The target is small ribosomal subunit protein bS20 from Borreliaceae.

Target sequence: MGNNPSALKRARQNLKRNLRNVSVKSELKTIEKRCMNLIREGKKEEALEFFKFVSKKLDTAARKRIIHRNKAARKKSNLSILLLR

Starting nanobody binder, numbered sequentially rather than by an antibody scheme: EVQLVESGGGLVQPGGSLRLSCAASGRISDFFVMAWYRQAPGKGRELVAGILSSGTTKYADSVKGRFTISRDNAKNTLYLQMNSLRPEDTAVYYCAADRYGPSPSISPNPAYYKYWGQGTLVTVSS

All structures and binding outcomes here are computed predictions, not measurements.

Say we engineer D98E and Y112S into the binder's CDR3 loop, where neither original residue keeps steady contact with the target. Gain, loss, or no real change in predicted binding?

Result: Gain. E98 and S112 form no lasting contacts either, so the contacts do not explain the improvement, and neither mutation can be credited alone. Both are carried forward, and this variant becomes the template, the best design so far and the one on which new mutations are made.

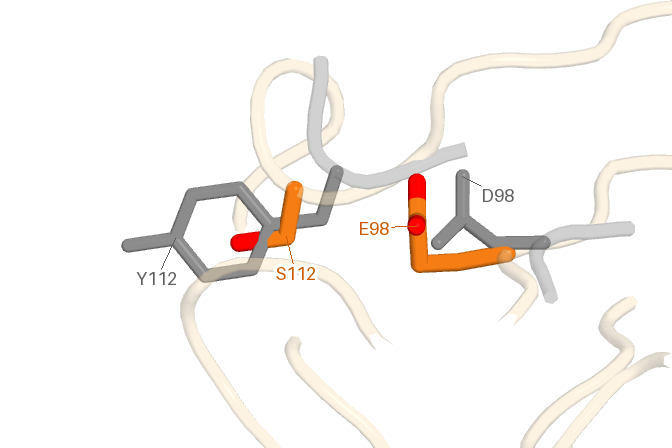
Binder mutations D98E and Y112S, with old side chains in gray and new ones in orange; target residues, blue in close-ups, are too distant to appear here. Dashes in these pictures mark polar contacts in a single prediction; the text counts only contacts that most of the models share.

Binder F31, in CDR1, only grazes target F53. Claim: the F31S variant and the template are predicted to bind about equally. True or false?

Result: False; the variant is predicted to bind far worse. It has no reliable placement on the target, so no contacts can be assigned to S31. The phenyl ring may matter more than its light contact suggests, perhaps by supporting the loop's shape in a way that a small, polar serine cannot.

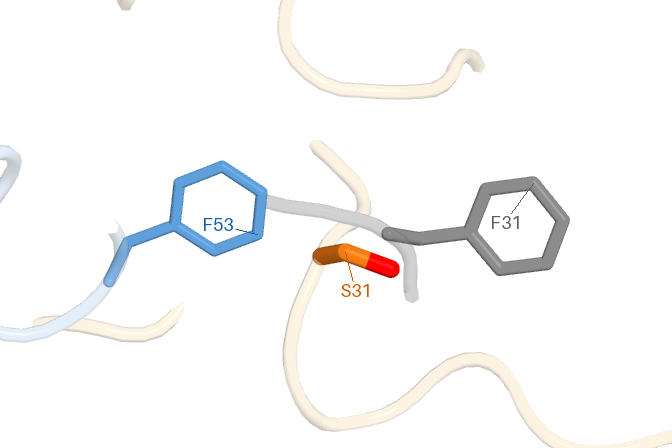
The binder's F31S mutation beside target F53.

Does F31R, which trades the same ring and its light touch on target F53 for a long, positively charged side chain, hurt the binder's predicted binding?

Result: Yes, it hurts predicted binding severely, and the modelled complex is again uncertain. Since both a small and a large polar replacement do poorly, the position probably depends on hydrophobic or aromatic character more than on size alone. The template keeps F31.

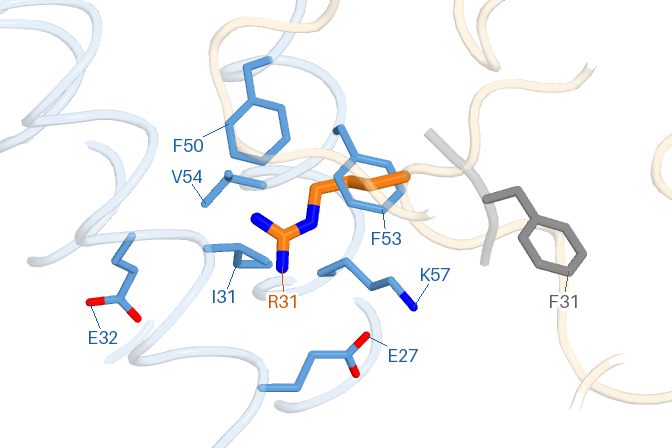
The F31R variant laid onto the template's pose, with target E27, I31, E32, F50, F53, V54 and K57.

Next along CDR1, binder F32 rests against target E49, F50 and F53. If F32W were made, would predicted binding suffer?

Result: Yes, it is expected to suffer greatly. No dependable binding arrangement emerges, and F32 stays. Tryptophan is still aromatic, but its larger double ring may not fit where a phenyl ring nestles against the two target phenylalanines.

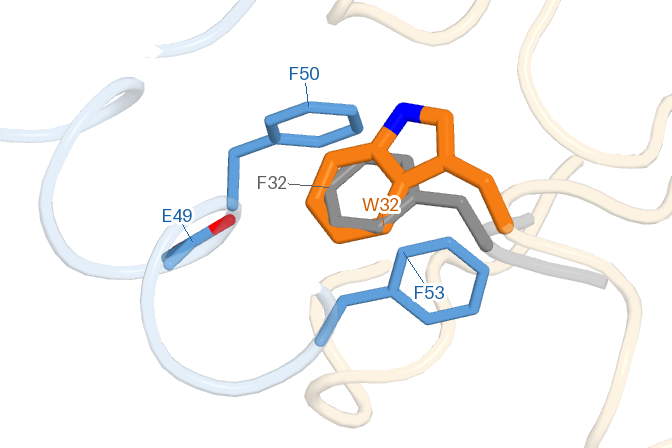
The binder's F32W mutation with target E49, F50 and F53.

In the binder's CDR3, P102 brushes target R34, while P108 has no steady partner on the target. Say we introduce P102L and P108G together. Gain, loss, or no real change in computed binding?

Result: Loss. L102 still only brushes R34, and G108 finds no partner. Nearby, binder P104 gives up target F50 and meets target E46. Prolines restrict the backbone, so removing two may loosen the loop, although the effects of the two mutations cannot be separated. Neither is kept.

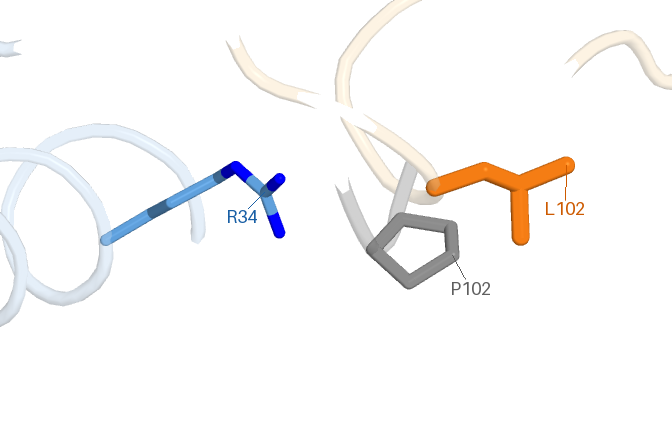
The binder's P102L mutation near target R34.

F32L puts an aliphatic side chain in place of the binder ring that lies against target E49, F50 and F53. Claim: this variant and the template have about the same predicted affinity. True or false?

Result: False; predicted affinity is far lower, and the binder cannot be placed with confidence. Leucine is hydrophobic, but smaller and not flat. Taken with F32W, this suggests that the site favors the particular size and shape of phenylalanine, which the template retains.

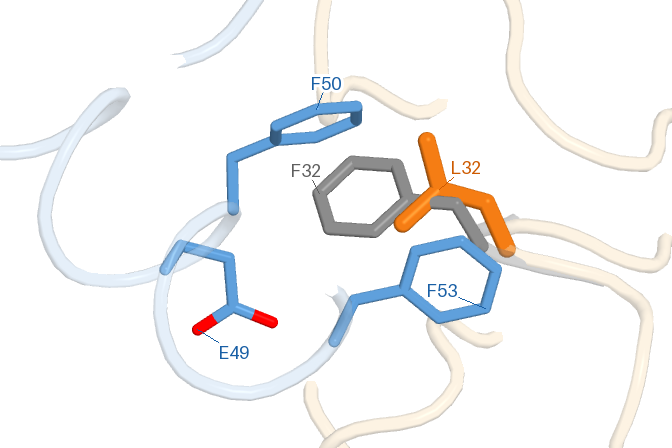
The binder's F32L mutation with target E49, F50 and F53.

Binder D30, in CDR1, forms a salt bridge with target K57. Does D30E hurt modelled binding?

Result: No, modelled binding is essentially unchanged. E30 preserves the bridge to K57 but also lies near target E27, another negative charge. The retained ion pair probably accounts for the tolerance, with the like charge causing no evident net penalty. The template keeps D30.

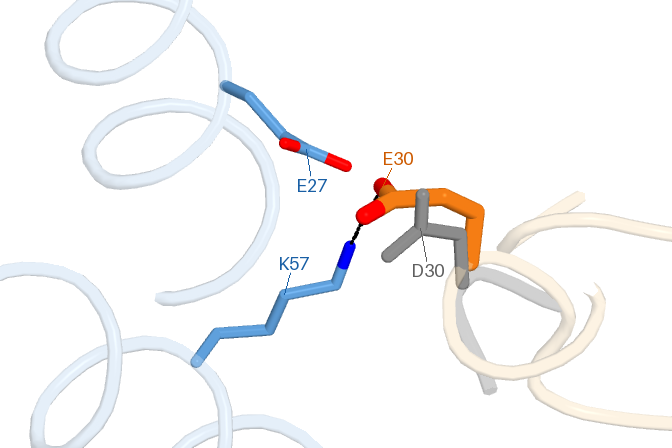
The binder's D30E mutation with target E27 and K57.

In CDR2, binder L52 leans on target E49. If L52H were made, would binding be expected to suffer?

Result: Yes, predicted binding suffers. H52 stays against E49 and adds a hydrogen bond to it, and binder P104 picks up contact with target E46, so the contacts alone do not account for the loss. One possibility is that the new bond fails to repay the cost of taking a polar ring out of water. L52 remains.

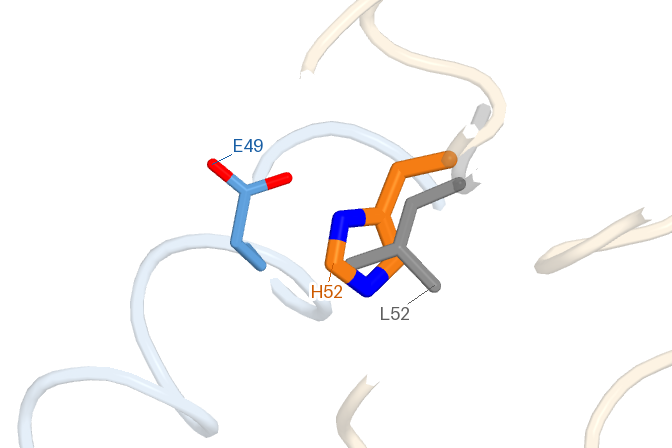
The binder's L52H mutation beside target E49.

Say we build A111S into the binder, at a CDR3 position with no consistent target contact. Gain, loss, or no real change in predicted binding?

Result: No real change. S111 does not engage the target either, and its added hydroxyl presumably has little to help or disturb there. The mutation is not carried forward.

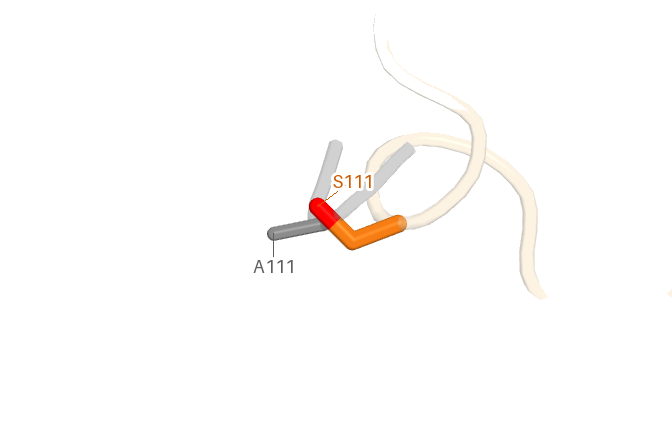
The binder's A111S mutation, with no target residue near enough to draw.

P102A removes the binder proline that lightly touches target R34, and K114D reverses a CDR3 charge that has no steady target partner. Claim: a variant with both is predicted to bind about as well as the template. True or false?

Result: False; it is predicted to bind far worse, with no trustworthy complex from which to read contacts. A more flexible backbone at 102, the charge reversal at 114, or both could unsettle CDR3. Both variants lacking P102 lose ground, but each carries a second mutation, so that proline's role remains uncertain. The template is unchanged.

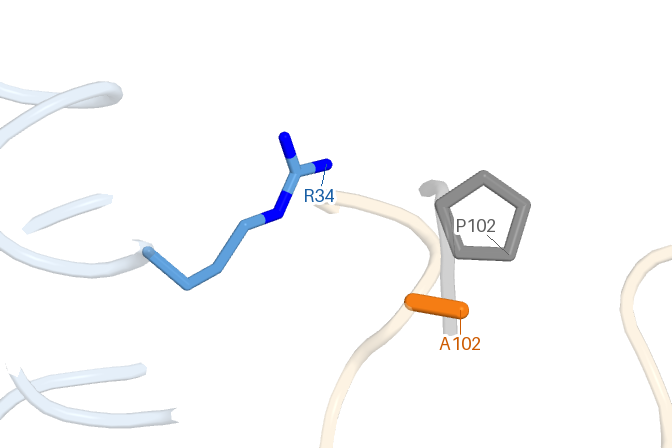
The binder's P102A mutation near target R34.

Binder Y100, in CDR3, lies across target E27, T30, I31 and F50 and makes a backbone hydrogen bond with target R34. Does Y100P hurt computed binding?

Result: Yes, computed binding drops sharply, and the binder's position on the target becomes unclear. Proline removes the broad aromatic surface and constrains the backbone, so it may disrupt both the packing and the hydrogen bond. Y100 is retained.

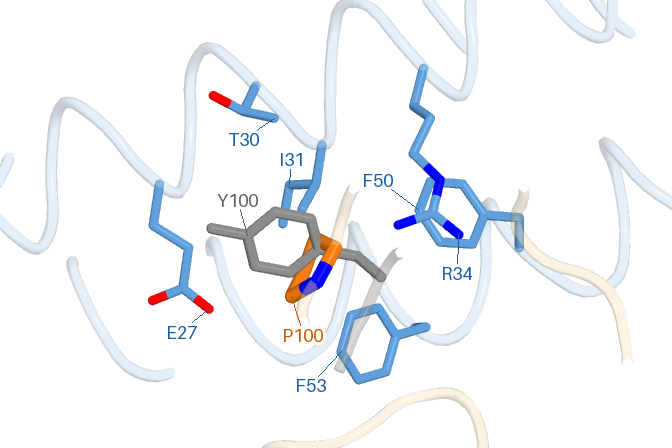
The binder's Y100P mutation among target E27, T30, I31, R34, F50 and F53.

Y100E swaps that same binder tyrosine, with its packing and its backbone bond to target R34, for an acidic residue. If it were made, would predicted binding suffer?

Result: Yes, predicted binding suffers heavily, again without a convincing pose. Glutamate could in principle pair with R34, but in the template's arrangement it would bring a charge close to the target's hydrophobic I31 and F50 and acidic E27. The two replacements together point to the tyrosine side chain as a likely anchor, and it stays.

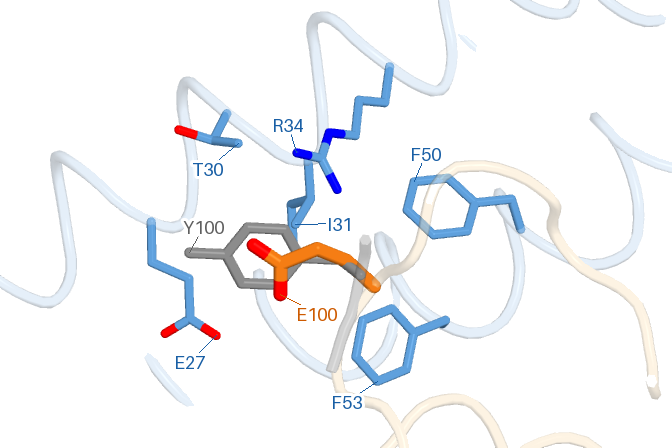
The binder's Y100E mutation among target E27, T30, I31, R34, F50 and F53.

Binder S105, in CDR3, makes only glancing contact with target E46. Say we engineer in S105Y. Gain, loss, or no real change in modelled binding?

Result: Loss. Y105 finds no steady hold on the target, while binder P104 shifts its packing from target F50 to E46. The bulky ring may be awkward for the loop to accommodate while offering no contact in return. The template keeps S105.

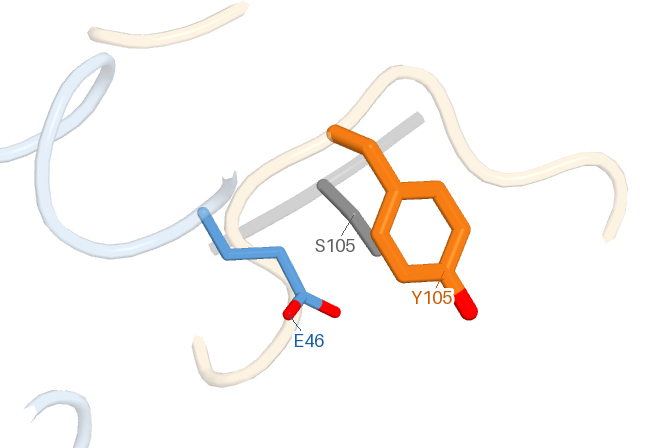
The binder's S105Y mutation near target E46.

S105G instead removes the binder side chain at this point of light contact with target E46. Claim: this variant and the template are expected to bind about equally. True or false?

Result: True, they are predicted to bind about equally. G105 has no stable contact, but binder S53 now meets target F53 and forms a backbone hydrogen bond with target K56. Binder P104 again exchanges F50 for E46, so that shift does not always bring a loss. Position 105 seems to tolerate small residues, though the new S53 contacts could be masking a cost. The template stays as it is.

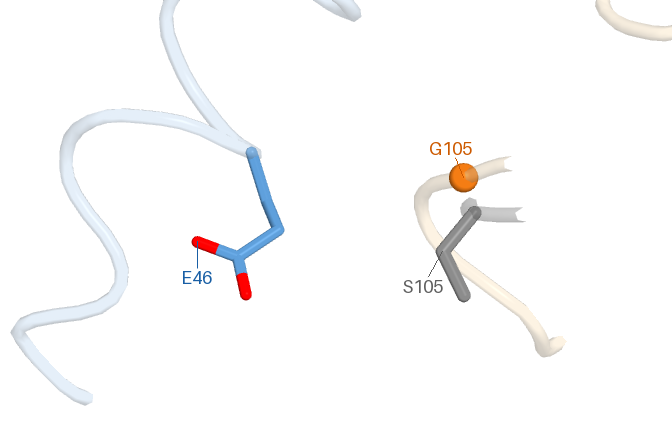
The binder's S105G mutation near target E46.

In the template, binder P104 of CDR3 sits against target L38 and F50. Does P104F hurt predicted binding?

Result: No, it is predicted to help. F104 keeps L38 and F50 and extends its packing to target R34 and E46. Binder S53 gains a backbone hydrogen bond with target K56, while binder G101 loses its own with R34. The larger ring probably covers the hydrophobic patch more fully, along with the nonpolar stems of the charged residues beside it, outweighing the lost bond. This variant becomes the template.

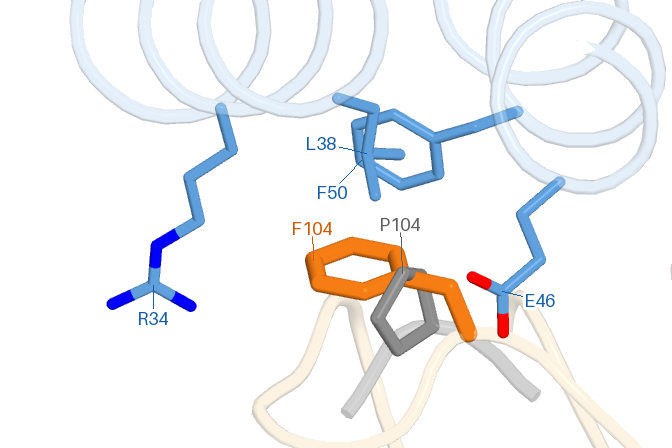
The binder's P104F mutation with target R34, L38, E46 and F50.

Binder K114, near the end of CDR3, has no sustained contact with the target. If K114P were made, would computed binding suffer?

Result: No, computed binding actually improves. P114 has no steady target contact either, but binder Y100 now also reaches target F53. The benefit is probably indirect, with proline perhaps holding CDR3 in a shape that seats Y100 better. A positive charge at 114 appears dispensable, at least in this background. K114P joins the template.

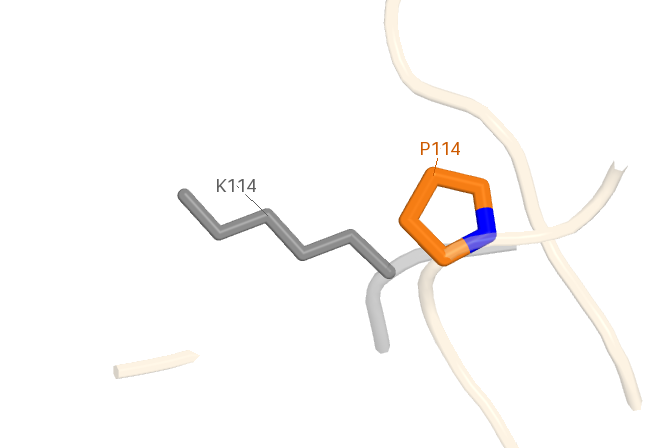
The binder's K114P mutation, with no target residue close enough to show.

Say we introduce D30Y, putting an aromatic ring where the binder's aspartate pairs with target K57. Gain, loss, or no real change in predicted binding?

Result: Loss, and a large one. The binder is modelled in a different pose, with Y30 against target R34, F50 and F53 and the salt bridge gone. Given that D30E is tolerated, a negative charge here probably helps orient the binder, whereas tyrosine may compete for the patch that its other rings occupy. D30 is kept.

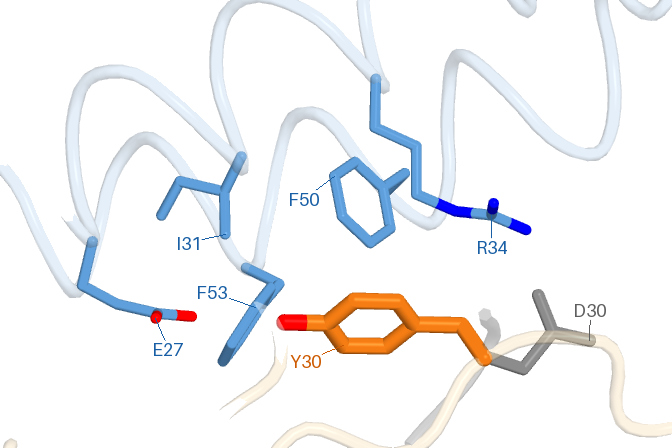
The D30Y mutation, with the template binder laid onto the variant's pose beside target E27, I31, R34, F50 and F53.

The best design overall carries D98E, P104F, Y112S and K114P. It is predicted to bind far better than the starting nanobody, and its interface is modelled with confidence.

Final sequence: EVQLVESGGGLVQPGGSLRLSCAASGRISDFFVMAWYRQAPGKGRELVAGILSSGTTKYADSVKGRFTISRDNAKNTLYLQMNSLRPEDTAVYYCAAERYGPSFSISPNPASYPYWGQGTLVTVSS

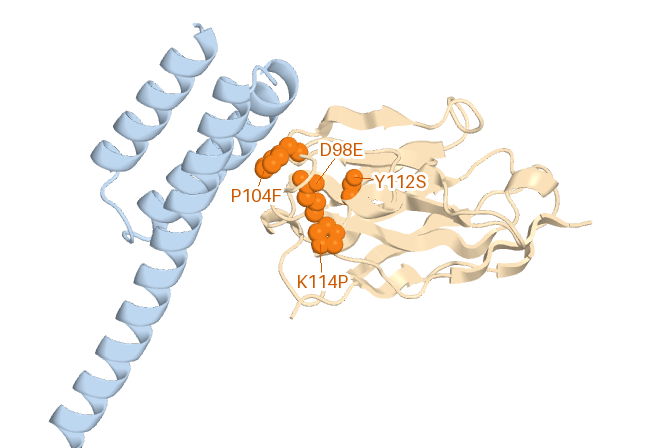
The whole final complex, with the target in pale blue, the binder in pale orange and the side chains that differ from the start as orange spheres.

On this helical surface of bS20, the predictions favor a binder with an aromatic core gathered around target F50. Phenylalanine at binder position 32 covers target E49, F50 and F53. Tyrosine at 100 spans target E27, T30, I31, R34, F50 and F53, with a backbone hydrogen bond to R34. Phenylalanine at 104 covers target R34, L38, E46 and F50.

Around that core, the predictions favor an acidic residue at binder position 30 to pair with target K57, phenylalanine at 31 despite its slight contact, and leucine over histidine at 52. Binder S54 and T56 hydrogen-bond to target E49, and binder S53 engages target F53 and K56, though no variant tests these three positions. Away from direct contact, the preferred binder has proline at 114, the E98 and S112 pair, and a small residue at 105.

The changes to avoid in the binder, by the same predictions, are polar replacements for F31, a larger ring or an aliphatic chain in place of F32, loss of the Y100 ring, and tyrosine at 30 or 105. Replacing P102 or P108, or putting aspartate at 114, also calls for caution, although that evidence comes only from paired mutations.